# Editing an antibody Fv against an Enterococcus DUF2316 domain-containing protein

Target sequence: MSLTPQEMQATRTSFQENITLLNQSFEEIAQALNTSAAYVQAVANLDAVHIEDPWILKNYLEGQLQHSGKKPIPFTALKGDFHQYWFLDSQRIESGKLERSN

Starting Fv: VH: EVQLVESGGGLVQPGRSLKLSCLASGSTSGIRVLKWIRQAPGKGLEWVASITVETGTTYYADTVKGRFTISRDNARNTLYLQMTSLRSEDTALYYCAAGTVRSLFDFRLFWGPGTVVTVSS VL: EIVLTQSPTTMAASPGEKVTLNCLASSSLEEVTWYQQKSGASPKLWIYGTSNLASGVPNRFSGSGSGTSYSLAISSMEAEDVATYYCLHDVDVEPVTFGAGTKLELK

Co-folded model of the target and the binder:
Amino acid sequence: MSLTPQEMQATRTSFQENITLLNQSFEEIAQALNTSAAYVQAVANLDAVHIEDPWILKNYLEGQLQHSGKKPIPFTALKGDFHQYWFLDSQRIESGKLERSN
Amino acid sequence: EVQLVESGGGLVQPGRSLKLSCLASGSTSGIRVLKWIRQAPGKGLEWVASITVETGTTYYADTVKGRFTISRDNARNTLYLQMTSLRSEDTALYYCAAGTVRSLFDFRLFWGPGTVVTVSS
Amino acid sequence: EIVLTQSPTTMAASPGEKVTLNCLASSSLEEVTWYQQKSGASPKLWIYGTSNLASGVPNRFSGSGSGTSYSLAISSMEAEDVATYYCLHDVDVEPVTFGAGTKLELK
């Protein structure tokens, strides 16, 4: 659903903290998500093209941190089972890829 | 913007059937869910049924489950509500609504003007 | 099933008065949406995401709340604000839940 300005800022901060904790470059993240480093930065700043894209980045960061034995820093928005929300394309999120060229 | 126009309402006797239609036009590509919502005279809004665009999954209010069927014709951009075993308490203005995603932070329902169903002896 | 309880059922306010309409949820929600409905018209989106005013909604309106308790406020009642206001939880694929509405009248 829609995010308040406060929720948007908290979400940007959570992305920054998790990316820092993961210690991957934007280029490494972009390669994994089939996109550009610039678009990864845009998604983390909530300037994404698709409403699904912040969820894709969140899932990637959490998955990579858990695989590395690190505890993800929780998000205060982007919570719940994305399959349950009518505004999200769950198949796009499950693909785990960000689209730049469509 | 998306535009919705309902049709098919009318006066019917209890126990009979009626099929409502809702034509969607305009910017329909952002629609993620379609809904029927009704309002009995002098009463509040009551959700009736929903269908998702992604999977075609249907949901019904308990008051209509087993009697009403929501369906969609993708080729015609038309939502349907098949109503059977109609009762006087089904008398209402029936609205079609579309849940749309317009941007990252803009999800909302668009509503049609409604079609009147009167169930009376 | 989530139940939304709106209070009061009916409220009258004089021009210039502050108005607060309440919506109580039976379990914690992420957000609520408010609709304004004038007699004889379709419902109009009024406040979304708990606190964001829809396009064209006057700044005298505000929305707030979290968890189970949400409200719509009017800082200064005007005659054009006479309507029924519904709170709604509508983000899940499961059934949409409406409050029964609060009818706001001019005193």

The site combined the target's N-terminus, a patch around Leu46, Ile51 and Glu52, and a loop carrying Tyr85, Trp86 and Phe87. All structures and binding outcomes here were computed, and nothing was measured. Numbering runs sequentially along each chain. Binder residues are marked heavy or light, and unmarked residues belong to the target. Each variant was compared with the baseline, meaning the best design so far.

## CDR-L3 and the heavy loops around Trp86

Once light V91L+V93K was made, the binder was predicted to grip more tightly than the starting design. Both CDR-L3 positions kept their backbone hydrogen bonds, to Trp86 and Gln84 respectively. The longer light Leu91 also reached Met1, while light Lys93 added packing against Tyr85 and a hydrogen bond to the His83 backbone. Either edit could have helped, and the pair became the baseline.

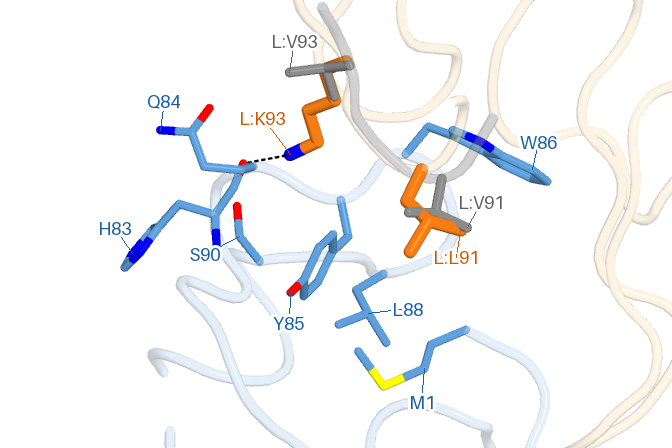
Light V91L+V93K near target Met1, His83, Tyr85 and Trp86, with old side chains gray, new ones orange and target residues blue. Each close-up shows one of several predicted models, with close polar atoms joined by dashes; the description keeps to bonds found in a majority of the models.

Introduced into the binder, heavy R32F+L104M gave a severely compromised predicted affinity. In CDR-H1, heavy Arg32 had formed a salt bridge with Glu52 and a hydrogen bond to the Phe87 backbone, neither of which a phenyl ring can supply. Heavy Leu104 had rested against Leu46, Ile51 and Pro54. The variant could not be placed reliably, so its new contacts were unknown.

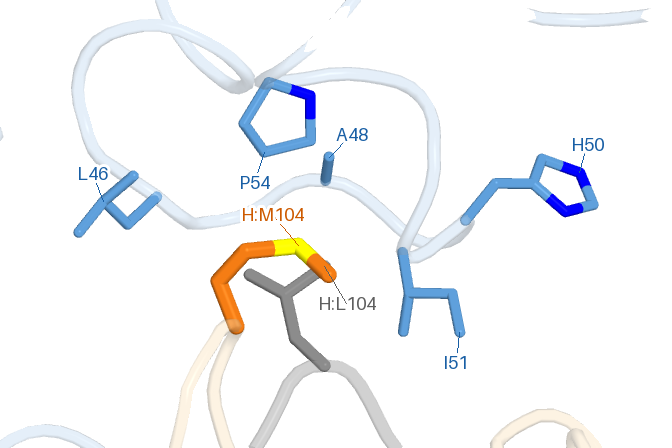
Heavy L104M beside target Leu46, Ile51 and Pro54.

When light L91I+K93S was applied, computed binding went down sharply, and no dependable pose emerged. Isoleucine branches next to the backbone and might have fitted poorly beside Tyr85 and Phe87, while serine was probably too short to reach His83 as lysine had.

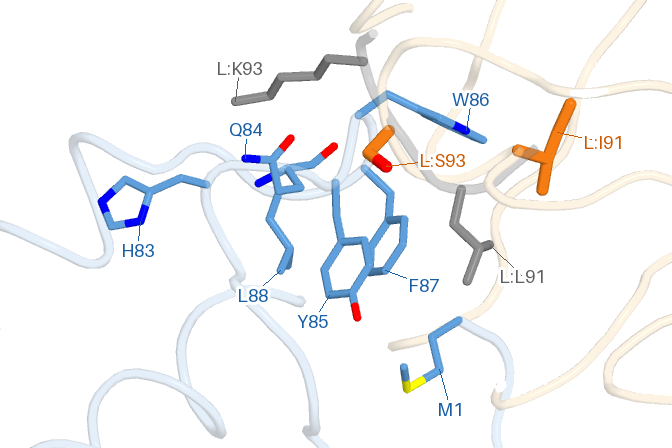
Light L91I+K93S laid onto the earlier pose, near target His83, Tyr85 and Phe87.

Heavy R32K with light K93V was flagged as probably far looser than the baseline in the predictions. Its binding geometry was uncertain. Lysine kept the charge of heavy Arg32 but lacked its flat, multiply hydrogen-bonding guanidinium group, and the return to valine removed the side chain that had reached His83. Either loss may have mattered.

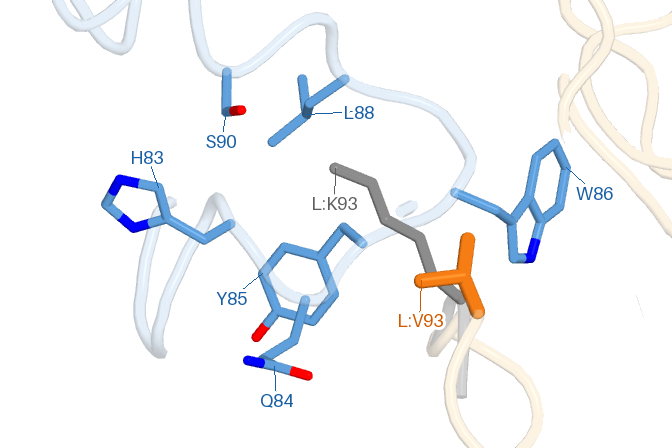
Light K93V beside target His83, Gln84, Tyr85 and Trp86.

## CDR-H3, its neighbours and the target's N-terminus

The heavy V33I+F105M variant seemed, as modelled, to bind more strongly than the baseline. Heavy Ile33 lay against Trp86, as valine had. Heavy Met105 kept the old ring's contact with Met8 but exchanged Leu3 and Leu46 for Pro5. Next door, heavy Leu104 gained Met8 and a backbone hydrogen bond with Leu3, although heavy Phe107 lost Trp86. The loop may have settled better along the N-terminus. Both edits were carried forward.

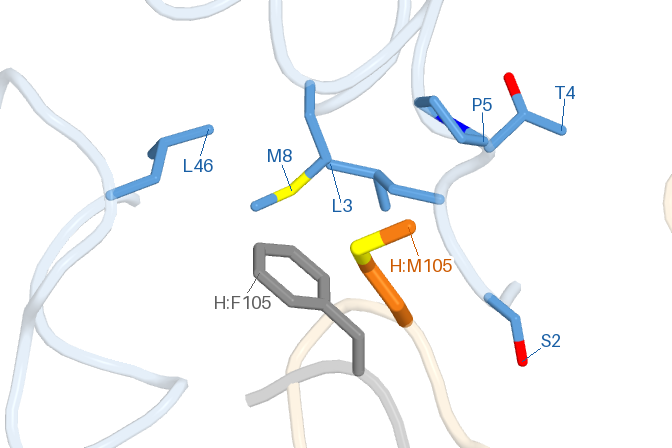
Heavy F105M among target Leu3, Pro5, Met8 and Leu46.

With heavy D106G made, the binder was expected to grip far more loosely. Heavy Asp106 had only grazed Ser2, and the variant had no trustworthy pose, so direct contacts did not explain the drop. Glycine may have made CDR-H3 too flexible to hold its neighbours in place.

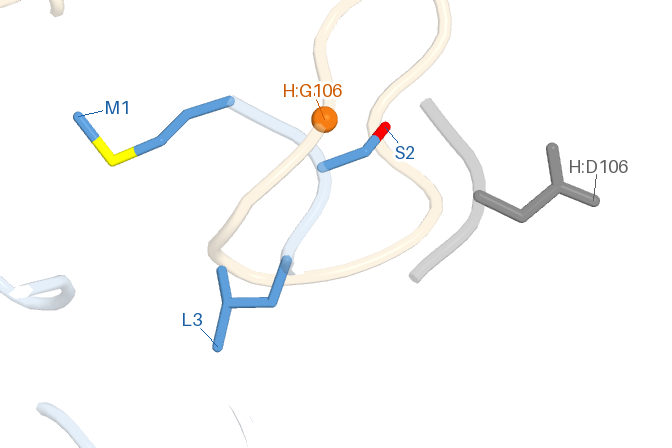
Heavy D106G laid onto the earlier pose, beside target Met1, Ser2 and Leu3.

Introducing heavy R32K with light D92S compromised the computed affinity. Heavy Lys32 retained the Glu52 salt bridge and the packing against Trp86 and Phe87, but lost Ile51 and the hydrogen bond to the Phe87 backbone. Light position 92 made only glancing contacts before and after. This suggested that charge alone could not replace arginine, though the serine may have contributed.

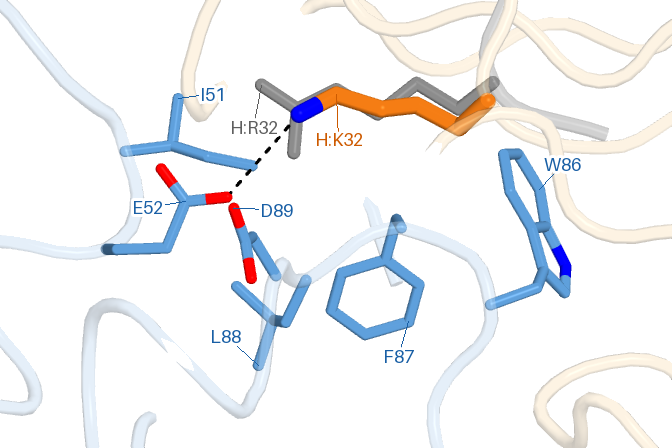
Heavy R32K near target Ile51, Glu52, Trp86 and Phe87.

When heavy L104N+F107M was applied, predicted binding went down. Heavy Asn104 hydrogen-bonded to the Leu46 backbone but gave up leucine's packing against Met8, Leu46 and Ile51, plausibly a poor trade on so nonpolar a patch. The backbone bond with Leu3 shifted to heavy Met105, which left Pro5. Heavy Met107 kept most of phenylalanine's contacts.

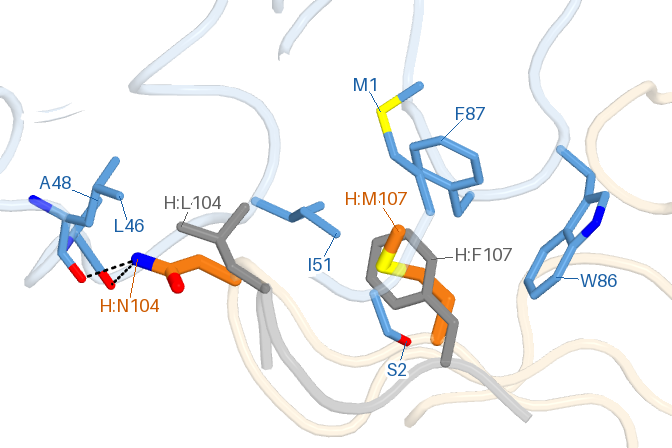
Heavy L104N+F107M near target Met1, Leu46, Ile51 and Phe87.

The prediction flagged heavy F107T with light D90Y as probably looser than the baseline. Heavy Thr107 added hydrogen bonds to Met1 and Ser2 but lost Ile51, and light Glu31 lost Met1. Light Tyr90 kept its backbone bond to Trp86 and added packing there. Burying a hydroxyl or accommodating the large ring may have cost more than the new contacts returned.

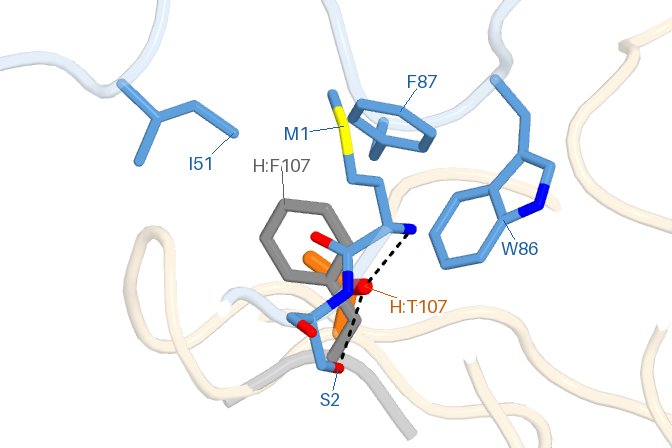
Heavy F107T among target Met1, Ser2, Ile51 and Phe87.

Heavy F107V appeared in the modelling to bind more strongly than the baseline. Heavy Val107 also gave up Ile51, but it kept Met1, Phe87 and the backbone bond to Ser2, and picked up Trp86. Heavy Leu104 gained packing against Leu3. Light Glu31 again lost Met1, so that loss alone was unlikely to explain the previous result. A compact nonpolar side chain apparently fitted well, and valine joined the baseline.

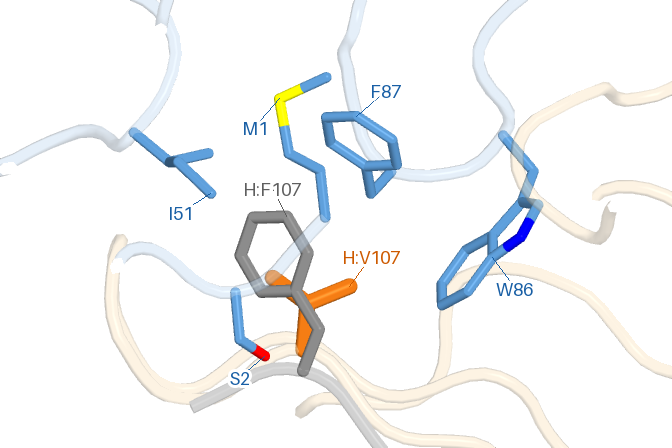
Heavy F107V among target Met1, Ser2, Trp86 and Phe87.

## The Trp86 loop and the acidic residues Glu52 and Asp89

Once heavy E54R+L109F was made, the binder was predicted to grip more tightly. In CDR-H2, heavy Glu54 had placed a negative charge near Asp89, whereas arginine formed a salt bridge with it and hydrogen-bonded to Gln91. Heavy Phe109 reached Trp86, where leucine had made no consistent target contact. Both changes looked favorable, though their effects were not separated, and both were kept.

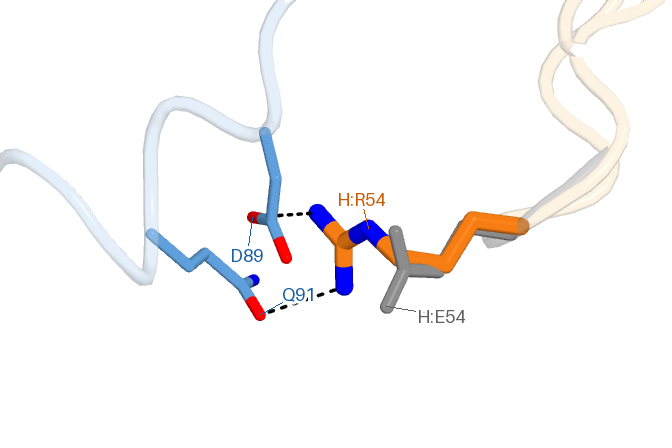
Heavy E54R beside target Asp89 and Gln91.

Introduced alone, heavy G99K badly compromised the modelled affinity. Heavy Gly99 had just brushed Trp86, and the lysine variant yielded no reliable placement. There was probably little room for a long, charged side chain at this point in CDR-H3.

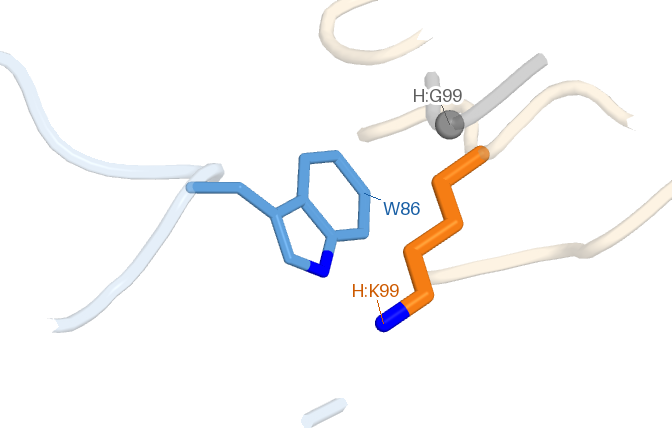
Heavy G99K laid onto the earlier pose, next to target Trp86.

When heavy R32T was applied with light Y48F, computed binding fell steeply. Heavy Thr32 still touched Trp86 but lost Glu52 and Phe87, presumably for lack of charge and reach. The framework residue light Tyr48 had leaned on Ser2, while phenylalanine only skimmed Ser2 and Thr4.

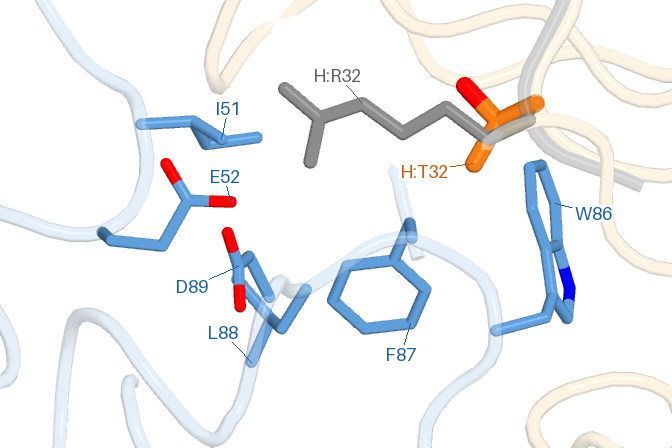
Heavy R32T near target Glu52, Trp86 and Phe87.

Heavy R32G+V101I was flagged by the modelling as probably looser. Glycine left only a faint touch on Trp86, and heavy Ile101 kept Phe87 but lost Ile51. Heavy Leu104 gained Ala48 and Pro54 while losing Met8 and its backbone bond with Leu3. The contacts did not show why the drop was milder than for the variant with heavy Thr32.

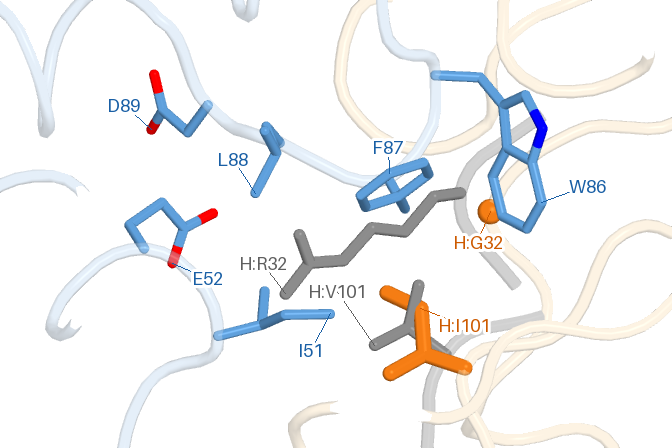
Heavy R32G+V101I near target Ile51, Glu52, Trp86 and Phe87.

The heavy R54K variant seemed, by prediction, to bind about as strongly as the baseline. Lysine preserved the packing and salt bridge with Asp89 but dropped the Gln91 hydrogen bond, suggesting that positive charge mattered more than that bond. The baseline kept arginine.

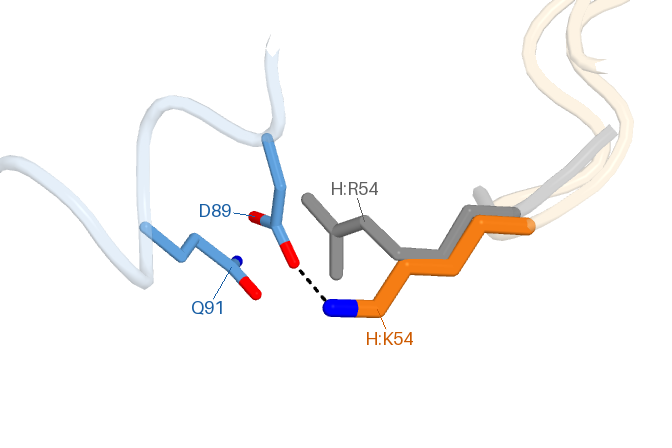
Heavy R54K beside target Asp89 and Gln91.

With light D92W made, the binder was expected to grip much more loosely. Light Asp92 had sat against Gln84, whereas tryptophan contacted Met1, Trp86 and Phe87. Meanwhile heavy Val107 lost Met1 and Phe87, and light Glu30 lost Gly80. The bulky indole apparently competed for surface that the heavy chain already covered.

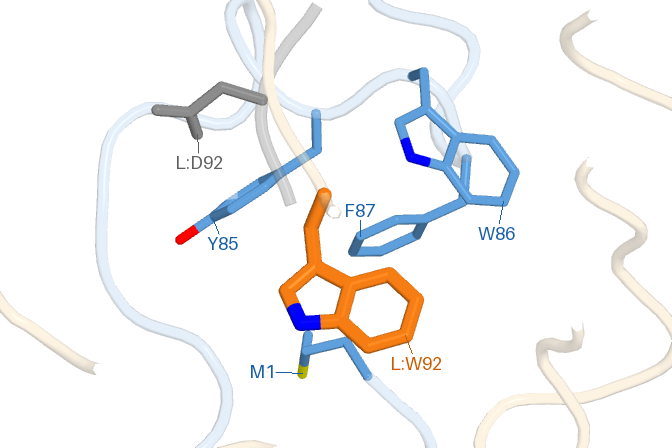
Light D92W near target Met1, Trp86 and Phe87, with the old binder laid onto the new pose.

Introducing heavy R32V with light K93F left the predicted affinity severely compromised. Heavy Val32 retained only Trp86. Light Phe93 kept lysine's packing and the backbone bond with Gln84, but its ring could not hydrogen-bond to His83. Heavy Arg54 also lost its Gln91 bond and its packing against Asp89. Nonpolar replacements probably removed useful polar links from both chains.

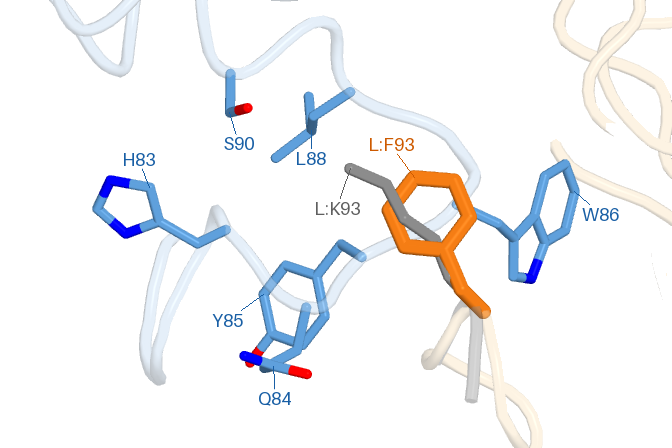
Light K93F beside target His83, Gln84, Tyr85 and Trp86.

## The whole interface

The best design combined light V91L+V93K with heavy V33I+E54R+F105M+F107V+L109F. It was predicted to bind far better than the start, with a confidently modelled interface.

Final Fv: VH: EVQLVESGGGLVQPGRSLKLSCLASGSTSGIRILKWIRQAPGKGLEWVASITVRTGTTYYADTVKGRFTISRDNARNTLYLQMTSLRSEDTALYYCAAGTVRSLMDVRFFWGPGTVVTVSS VL: EIVLTQSPTTMAASPGEKVTLNCLASSSLEEVTWYQQKSGASPKLWIYGTSNLASGVPNRFSGSGSGTSYSLAISSMEAEDVATYYCLHDLDKEPVTFGAGTKLELK

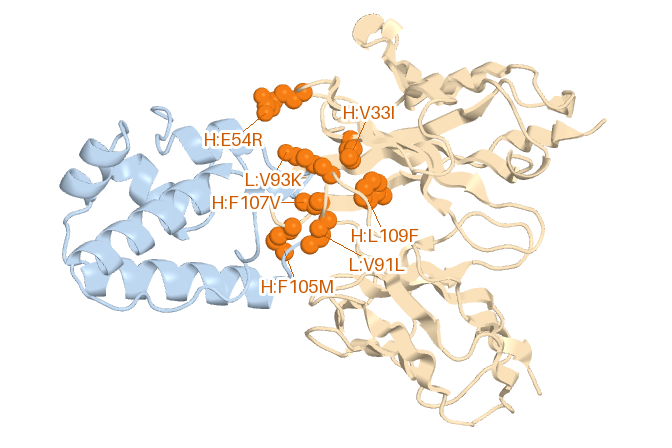
The final complex, with the target pale blue, the binder pale orange and side chains that differ from the start as orange spheres.

The predictions favored nonpolar packing around Trp86 and Phe87, supplied by heavy Ile33, Val101, Val107 and Phe109 and by light Leu91. Heavy Leu104 and heavy Met105 extended that cover over Leu3, Pro5, Met8, Leu46 and Ile51. Backbone hydrogen bonds tied CDR-L3 to Gln84 and Trp86, and CDR-H3 to Ser2 and Leu3. Of the retained edits, only heavy F107V was tested alone.

Around that core, they favored arginine at heavy 32 for Glu52 and the Phe87 backbone, arginine or lysine at heavy 54 for Asp89, and lysine at light 93 for the His83 backbone. Every variant replacing heavy Arg32, heavy Leu104 or light Lys93 fared worse, though each carried a second edit. The clearest things to avoid, each predicted to weaken binding greatly by itself, were lysine at heavy 99, glycine at heavy 106 and tryptophan at light 92.